# Recognizing a charged patch on an archaeal cysteine methyltransferase

This site on an archaeal cysteine methyltransferase poses a problem of mixed chemistry. Lysines and glutamates lie side by side, spread over loops and helices that also present tyrosines, a tryptophan and a proline. An antibody Fv must accommodate both signs of charge, along with these rings, while competing with water.

Target sequence: MSANKKQKVKEKVYFFLKKIPKGKVTTYKAIANACNISPRQVGKILSENPYYNVPCHRVVRSDGNVGGFTWEEKQNQKKKITLLKKEGVNIKGKKILNFKQVFLYP

Starting Fv: VH: QVQLQESGAEVMKPGASVKISCKATGYTFTDHLMEWVKQRPGHGLEWIGEIQPEFGETYYNEKFKGKATFTADTSSNTAYMQLSSLTSEDSAVYYCARKHGGLDYWGQGTTLTVSS VL: DIELTQSPATLSVTPGDSVSLSCRASQSVSQRLHWYQQKSHESPRLLIKYVSTLESGIPSRFSGSGSGTDFTLSINSVETEDFGMYFCQQSKKDPRTFGGGTKLEIK

This is the structural model for those sequences.
């Protein structure tokens, strides 16, 4: 994939993610399908995100597990859980309790 | 407006310990990592490490493990760095800096002089 | 550790000149490279984060470019307030490291 193509895919991922509002989540799979890439590629793109107005913490696993999170260049699932709870997402342990109610397709 | 206010200059004897404070105002203290940086003439800038104030998690440059200890007090919005077993090599200016991608706000610096 | 090598060590210019400052990393830092300015007796100031994102309040005459291992800070039409030290920093890998600096001075 050329450098220009890679950049276009990253921008598409960020574009869809910017649409997910406070208190809602989407999944790696849903973003991957919307961007015609793999969920693993979505995860890599999100871990490299330099923009604070792109809410990477709102992307979770399809089974409702919050998943991993890169915050300030370090893995920090605790920060992801804190951010989601502040936005009104009900979480117990690592799992979203009201997942179907807060899930949005991009 | 974001401000990081460090404690004042220190003159210490070898073998002593010192605790430098960094009081944060103008932002939510627990939303950002706080980093510590050493600057000596001729040695440039050295990253000492960082603390996540929300959870108290710390990460150290291996070079400074055993030398520096970070803490944070979220009730007073203050980060601390303790330097132990001081030597002349510890004489430097020490900065705290807030992480927001890069280090977007810096304290004014604390000058530490270690001399007999 | 990732070593950052800045060149030149000193750059003497006349106000109005345009300049480029180089930062080379010993291994790829991807886009995790930042630029700081430090004037005499002052704390460093963040100019640019993530290679090319200009920090709020920084004049548009500053710009950054590069990727991987080779990075450039450009100053279009240097002003007298721009003289001082410039440092690059990588945040890709711990320990985070700084370059040795480039001194921008009046000719």
């Amino acid at each position: 994939m050329s450098a220009n193509k890679k950049q276009k895919v990253k921008e598409k991922v960020y574009f869809f993610l910017k649409k997910i509002p406070k208190g809602k989540v989407t999944t790696y799979k849903a973003i991957a399908n919307a961007c015609n890439i793999s969920p693993r590629q979505v995860g890599k793109i999100l871990s490299e995100n330099p923009y604070y107005n792109v809410p990477c913490h709102r992307v979770v696993r399809s089974d409702g597990n919050v998943g991993g999170f890169t915050w300030e260049e370090k893995q920090n699932q605790k920060k992801k859980i804190t951010l989601l709870k502040k936005e009104g997402v009900n979480i117990k342990g690592k799992k979203i309790l009201n997942f179907k109610q807060v899930f949005l397709y991009p | 407006q974001v401000q990081l206010q460090e404690s004042g200059a220190e003159v210490m004897k070898p073998g002593a310990s010192v605790k430098i404070s960094c009081k944060a105002t103008g932002y939510t203290f627990t939303d950002h990592l706080m980093e510590w940086v050493k600057q000596r003439p001729g040695h440039g800038l050295e990253w000492i490490g960082e603390i996540q104030p929300e959870f108290g998690e710390t990460y150290y440059n291996e070079k400074f493990k055993g030398k520096a200890t970070f803490t944070a007090d979220t009730s007073s919005n203050t980060a601390y760095m303790q330097l132990s077993s001081l030597t002349s090599e510890d004489s430097a200016v020490y900065y705290c800096a807030r992480k927001h991608g890069g280090l977007d706000y810096w304290g004014q610096g604390t000058t530490l002089t270690v001399s007999s | 550790d990732i070593e950052l090598t800045q060149s030149p060590a000193t750059l003497s210019v006349t106000p109005g000149d345009s300049v480029s400052l180089s930062c080379r990393a010993s291994q790829s830092v991807s886009q995790r490279l930042h630029w700081y300015q430090q004037k005499s007796h002052e704390s460093p100031r963040l100019l640019i984060k993530y290679v090319s994102t200009l920090e709020s309040g920084i004049p548009s005459r500053f710009s950054g470019s590069g990727s991987g291992t080779d990075f450039t800070l450009s100053i279009n039409s240097v002003e007298t307030e721009d003289f001082g030290m410039y440092f690059c920093q990588q945040s890709k890998k711990d320990p985070r490291t700084f370059g040795g600096g480039t001194k921008l001075e009046i000719k």

All structures and binding outcomes here are computed rather than measured. Numbering runs sequentially along each chain instead of following an antibody scheme. Each variant is built from and compared with the reference, the best design so far.

## 1. Heavy-chain D to L at position 31

If this CDR-H1 substitution is tested, it should come out far behind the reference. Heavy-chain D31 forms a salt bridge with target K86. Leucine is similar in shape but cannot pair with a charge, which may explain why no reliable bound arrangement emerges.

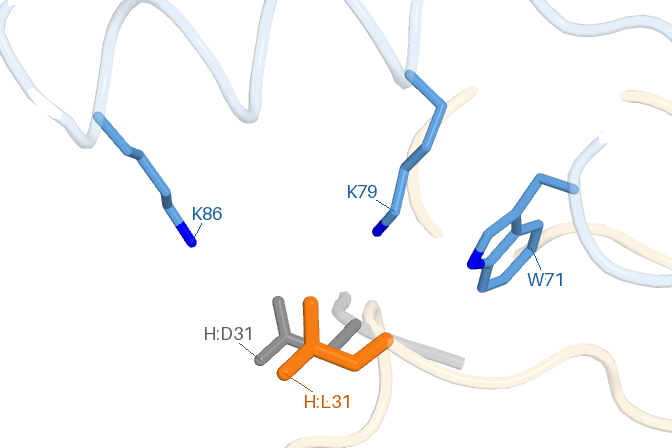
Heavy-chain D (gray) to L (orange) at position 31, with target W71, K79 and K86 (blue). The close-ups each come from a single predicted structure, whose polar contacts are dashed; only those that persist from model to model count as bonds in the text.

## 2. Heavy-chain F to Y at position 55

According to the prediction, this variant binds far worse than the reference. Heavy-chain F55, in CDR-H2, rests against target K78, whereas the tyrosine variant cannot be placed with confidence. The only addition is a hydroxyl, so crowding or the cost of removing its water is a plausible cause.

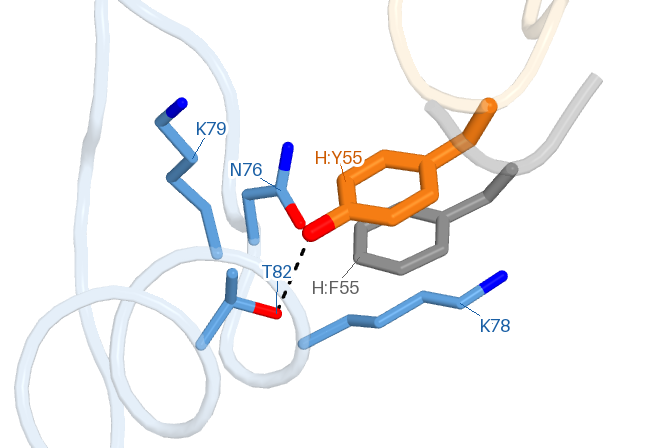
Heavy-chain F to Y at position 55, with target N76, K78, K79 and T82.

## 3. Heavy-chain Q to D at position 52

If this CDR-H2 substitution is made, the Fv is expected to bind about equally well. Glutamine lies against target W71 and hydrogen-bonds to N76. Aspartate exchanges these contacts for a salt bridge with target K79, while light-chain R96 gains packing against target E73. Gains and losses apparently balance, and glutamine stays.

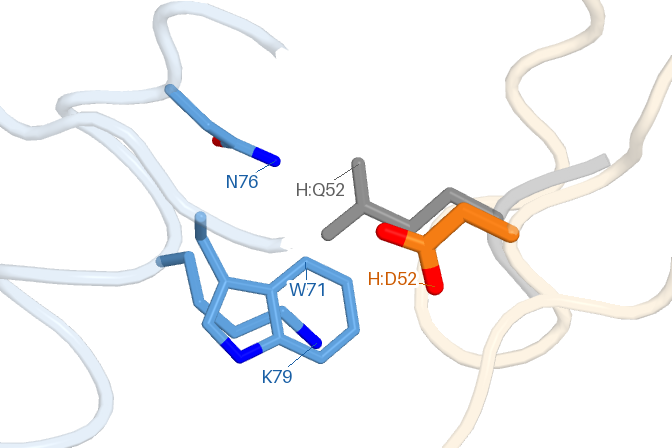
Heavy-chain Q to D at position 52, with target W71, N76 and K79.

## 4. Heavy-chain H to Y at position 100

Put to the test, this variant should fall far behind the reference. Heavy-chain H100, in CDR-H3, sits against target Y52. Tyrosine keeps an aromatic ring, yet the complex becomes uncertain, perhaps because the larger side chain does not fit.

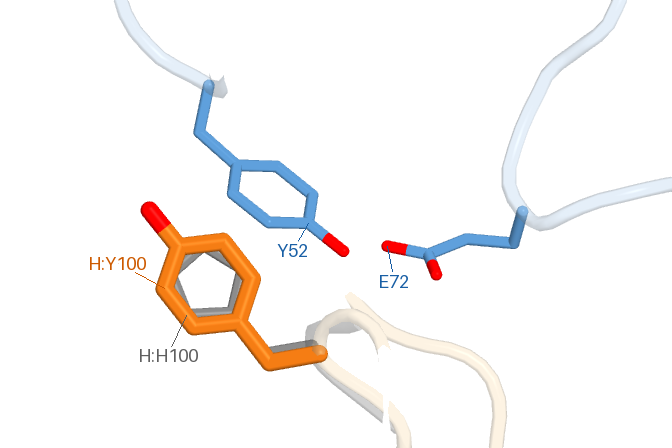
Heavy-chain H to Y at position 100, with target Y52 and E72.

## 5. Light-chain S to A at position 91

The prediction has this CDR-L3 variant binding much as the reference does. Serine and alanine both merely graze target E73, suggesting that the hydroxyl contributes little in this design. Light-chain R32 also loses its hydrogen bond to the backbone of target E48, without evident cost. Serine is retained.

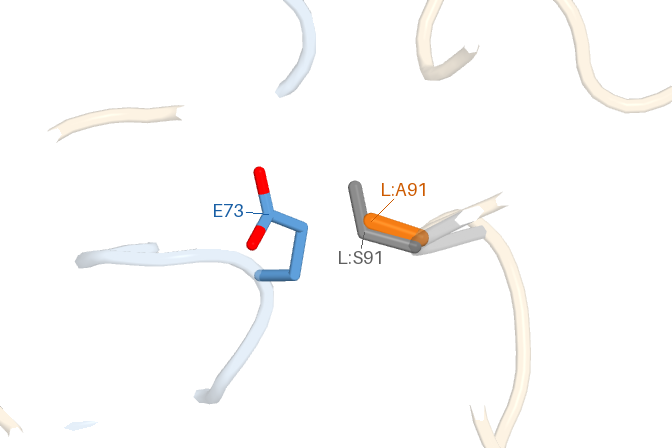
Light-chain S to A at position 91, with target E73.

## 6. Heavy-chain K to N at position 99

With this substitution, the Fv is predicted to bind far worse. Heavy-chain K99 reaches from CDR-H3 to lie along target E72 and form salt bridges with E72 and E73. Asparagine, shorter and neutral, probably leaves these acids poorly compensated, and the variant has no convincing binding geometry.

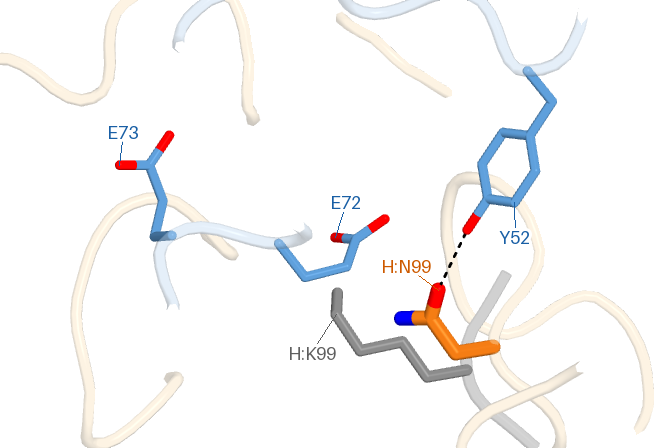
Heavy-chain K to N at position 99, with target Y52, E72 and E73.

## 7. Heavy-chain E to D at position 57

If tested, this CDR-H2 variant should come out ahead of the reference. Both acids form a salt bridge with target K78, and elsewhere light-chain R32 loses its hydrogen bond to the backbone of target E48. These contacts do not explain the gain, although a shorter side chain may sacrifice less freedom on binding. Heavy-chain D57 is carried forward.

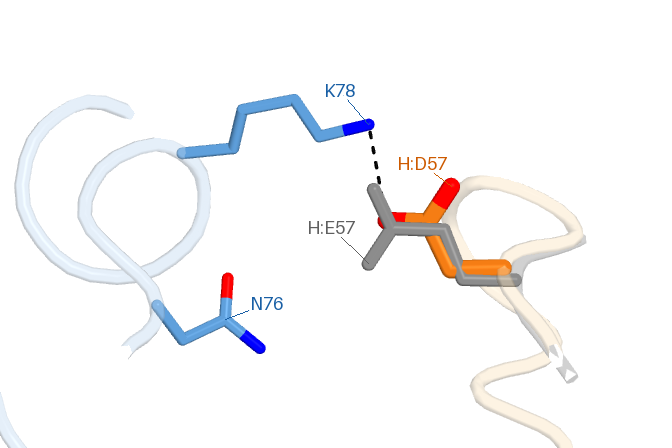
Heavy-chain E to D at position 57, with target N76 and K78.

## 8. Heavy-chain G to D at position 101

According to the prediction, this variant binds far worse than the reference. The backbone of heavy-chain G101, in CDR-H3, hydrogen-bonds to target Y52 and E72. Such a close approach may leave no room for a side chain, especially an acid beside E72. With aspartate, the Fv has no dependable placement.

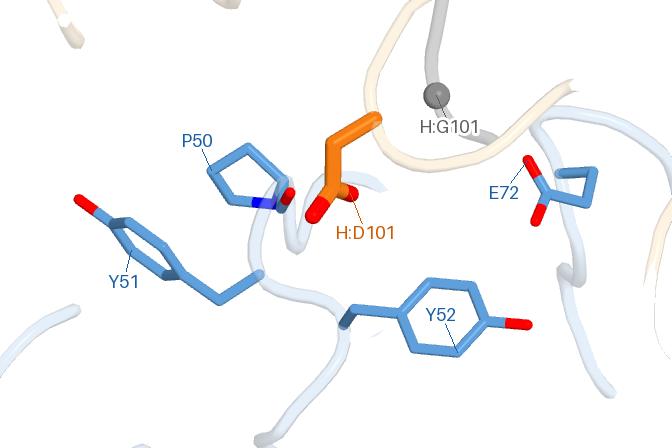
Heavy-chain G to D at position 101, with target P50, Y51, Y52 and E72.

## 9. Light-chain R to I at position 96

If this CDR-L3 substitution is made, binding is expected to weaken greatly. In the reference, arginine hydrogen-bonds to the backbone of target E72 and forms a salt bridge with E73, although it lies near the like charge of K74. Isoleucine yields no trustworthy complex, suggesting that the polar contacts outweigh the repulsion.

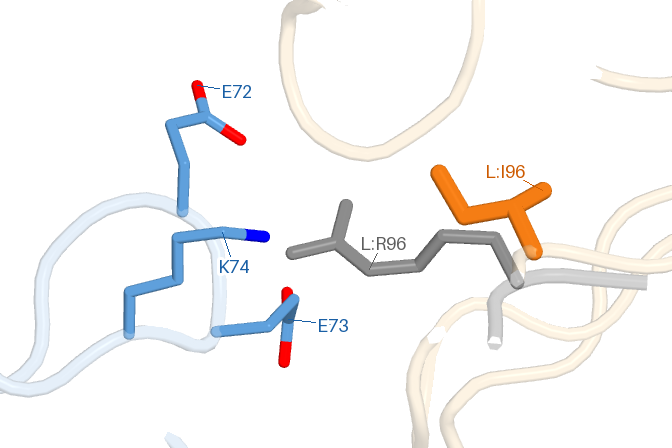
Light-chain R to I at position 96, with target E72, E73 and K74.

## 10. Heavy-chain E to K at position 50

In a test, this variant should trail the reference by a wide margin. Heavy-chain E50, in CDR-H2, forms a salt bridge with target K74. Reversing the charge presumably turns attraction into repulsion, though the variant's structure is too uncertain to show it.

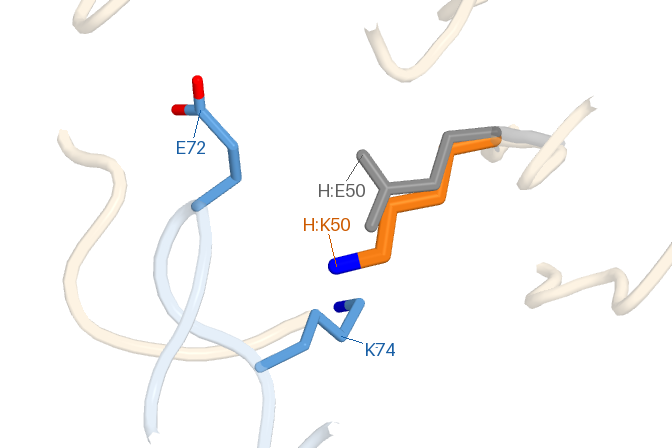
Heavy-chain E to K at position 50, with the variant overlaid on the reference pose beside target E72 and K74.

## 11. Heavy-chain D to M at position 31

By the prediction, this variant binds far worse than the reference. Heavy-chain D31 now only brushes target W71, K79 and K86, and methionine gives no well-defined complex, so direct contacts explain little. Since leucine also fares badly, the negative charge near these lysines may matter even without a steady salt bridge.

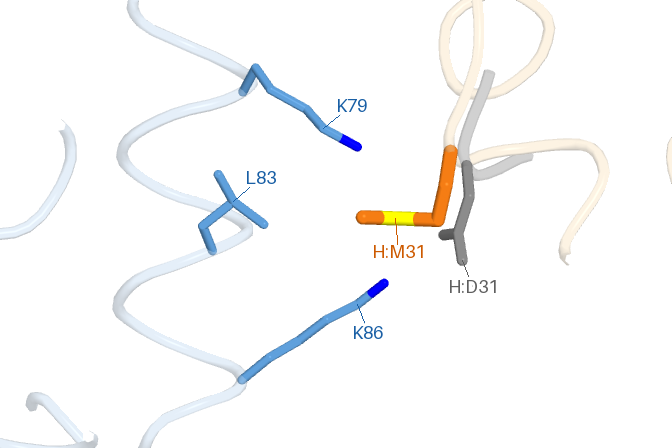
Heavy-chain D to M at position 31, with target K79, L83 and K86.

## 12. Light-chain T to Q at position 53

With this CDR-L2 substitution, the Fv is predicted to bind better. Threonine makes no lasting contact with the target. Glutamine hydrogen-bonds to the backbone of target P50 and lies against Y51, its extra length apparently bringing the amide within reach of the loop. This variant becomes the reference.

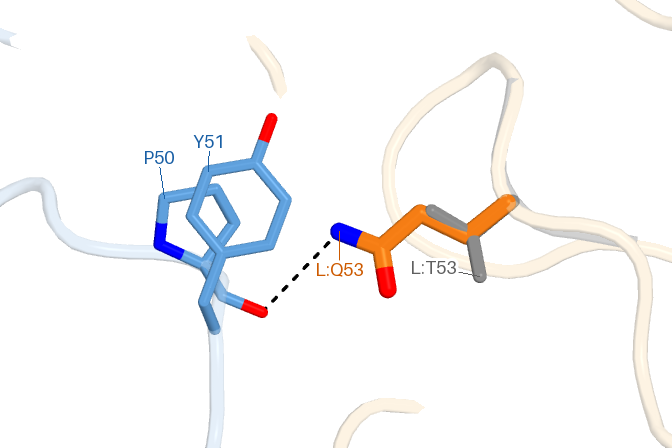
Light-chain T to Q at position 53, with target P50 and Y51.

## 13. Light-chain Q to I at position 31

If this CDR-L1 substitution is tested, it should come out ahead of the reference. Glutamine has no consistent partner, whereas isoleucine settles against target P50. Covering the nonpolar proline ring seems to outweigh the loss of packing between light-chain R32 and target E48. Light-chain I31 is kept.

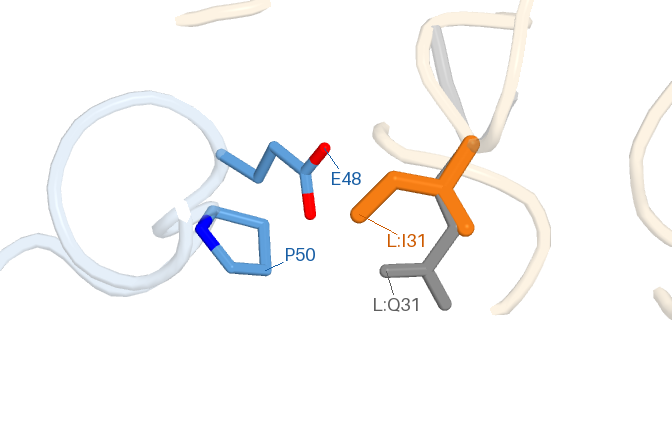
Light-chain Q to I at position 31, with target E48 and P50.

## 14. Heavy-chain T to N at position 30

According to the prediction, this CDR-H1 variant binds about as well as the reference. Either residue makes only glancing contact with target K79, so exchanging these small polar side chains probably alters little. Threonine stays.

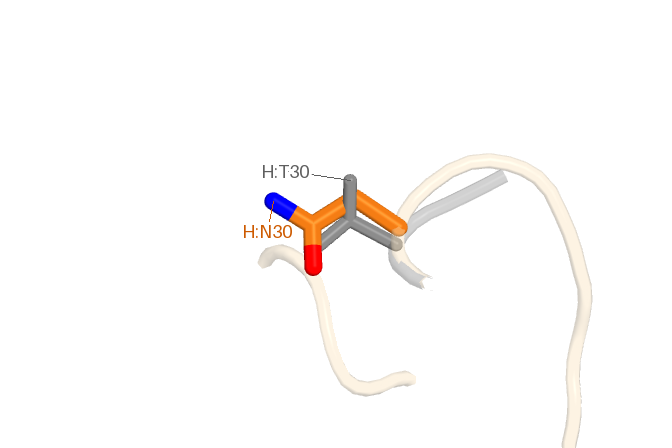
Heavy-chain T to N at position 30, with no target residue near enough to be drawn.

## 15. Light-chain Q to T at position 53

If this reversal is made, the Fv is expected to bind worse. Threonine gives up glutamine's hydrogen bond to the backbone of target P50 and its packing against Y51. Glutamine thus appears useful with light-chain I31 present too, and it remains.

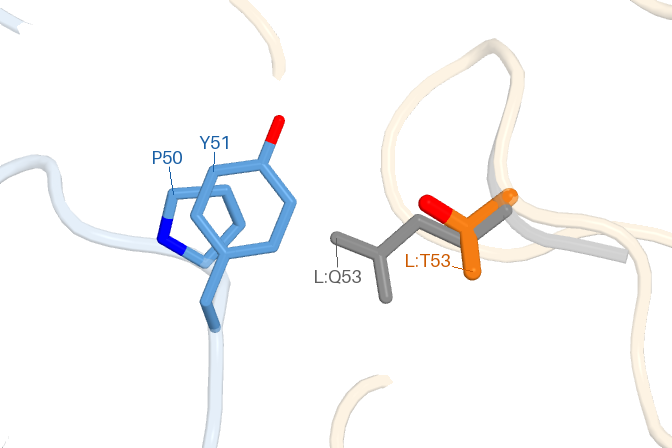
Light-chain Q to T at position 53, with target P50 and Y51.

## What the site asks of a binder

The best design combines heavy-chain D57 with light-chain I31 and Q53. It is predicted to bind far better than the starting Fv, with moderate confidence in the modelled interface.

Final Fv: VH: QVQLQESGAEVMKPGASVKISCKATGYTFTDHLMEWVKQRPGHGLEWIGEIQPEFGDTYYNEKFKGKATFTADTSSNTAYMQLSSLTSEDSAVYYCARKHGGLDYWGQGTTLTVSS VL: DIELTQSPATLSVTPGDSVSLSCRASQSVSIRLHWYQQKSHESPRLLIKYVSQLESGIPSRFSGSGSGTDFTLSINSVETEDFGMYFCQQSKKDPRTFGGGTKLEIK

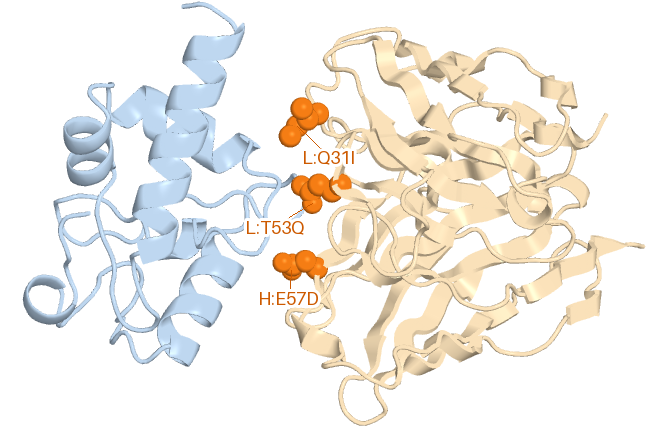
The final complex, with the target pale blue, the Fv pale orange and the side chains that differ from the start as orange spheres.

The predictions favor matching charges locally. Acids at heavy-chain positions 31, 50 and 57 face target K86, K74 and K78 respectively, with aspartate preferred at 57. Basic heavy-chain K99 and light-chain R96 meet the target's E72–E73 segment. Heavy-chain E54 and light-chain D94 also pair with lysines, though their contributions are untested.

They also favor retaining heavy-chain F55 against target K78, and heavy-chain H100 and G101 beside target Y52. Around target P50 and Y51, they reward nonpolar isoleucine at light-chain position 31 and the long polar reach of glutamine at 53. Heavy-chain positions 30 and 52 and light-chain position 91 tolerate the substitutions tried.

On this computed evidence, the changes to avoid are neutralizing or reversing the matched charges, enlarging heavy-chain F55 or H100 to tyrosine, and placing an acid at heavy-chain position 101.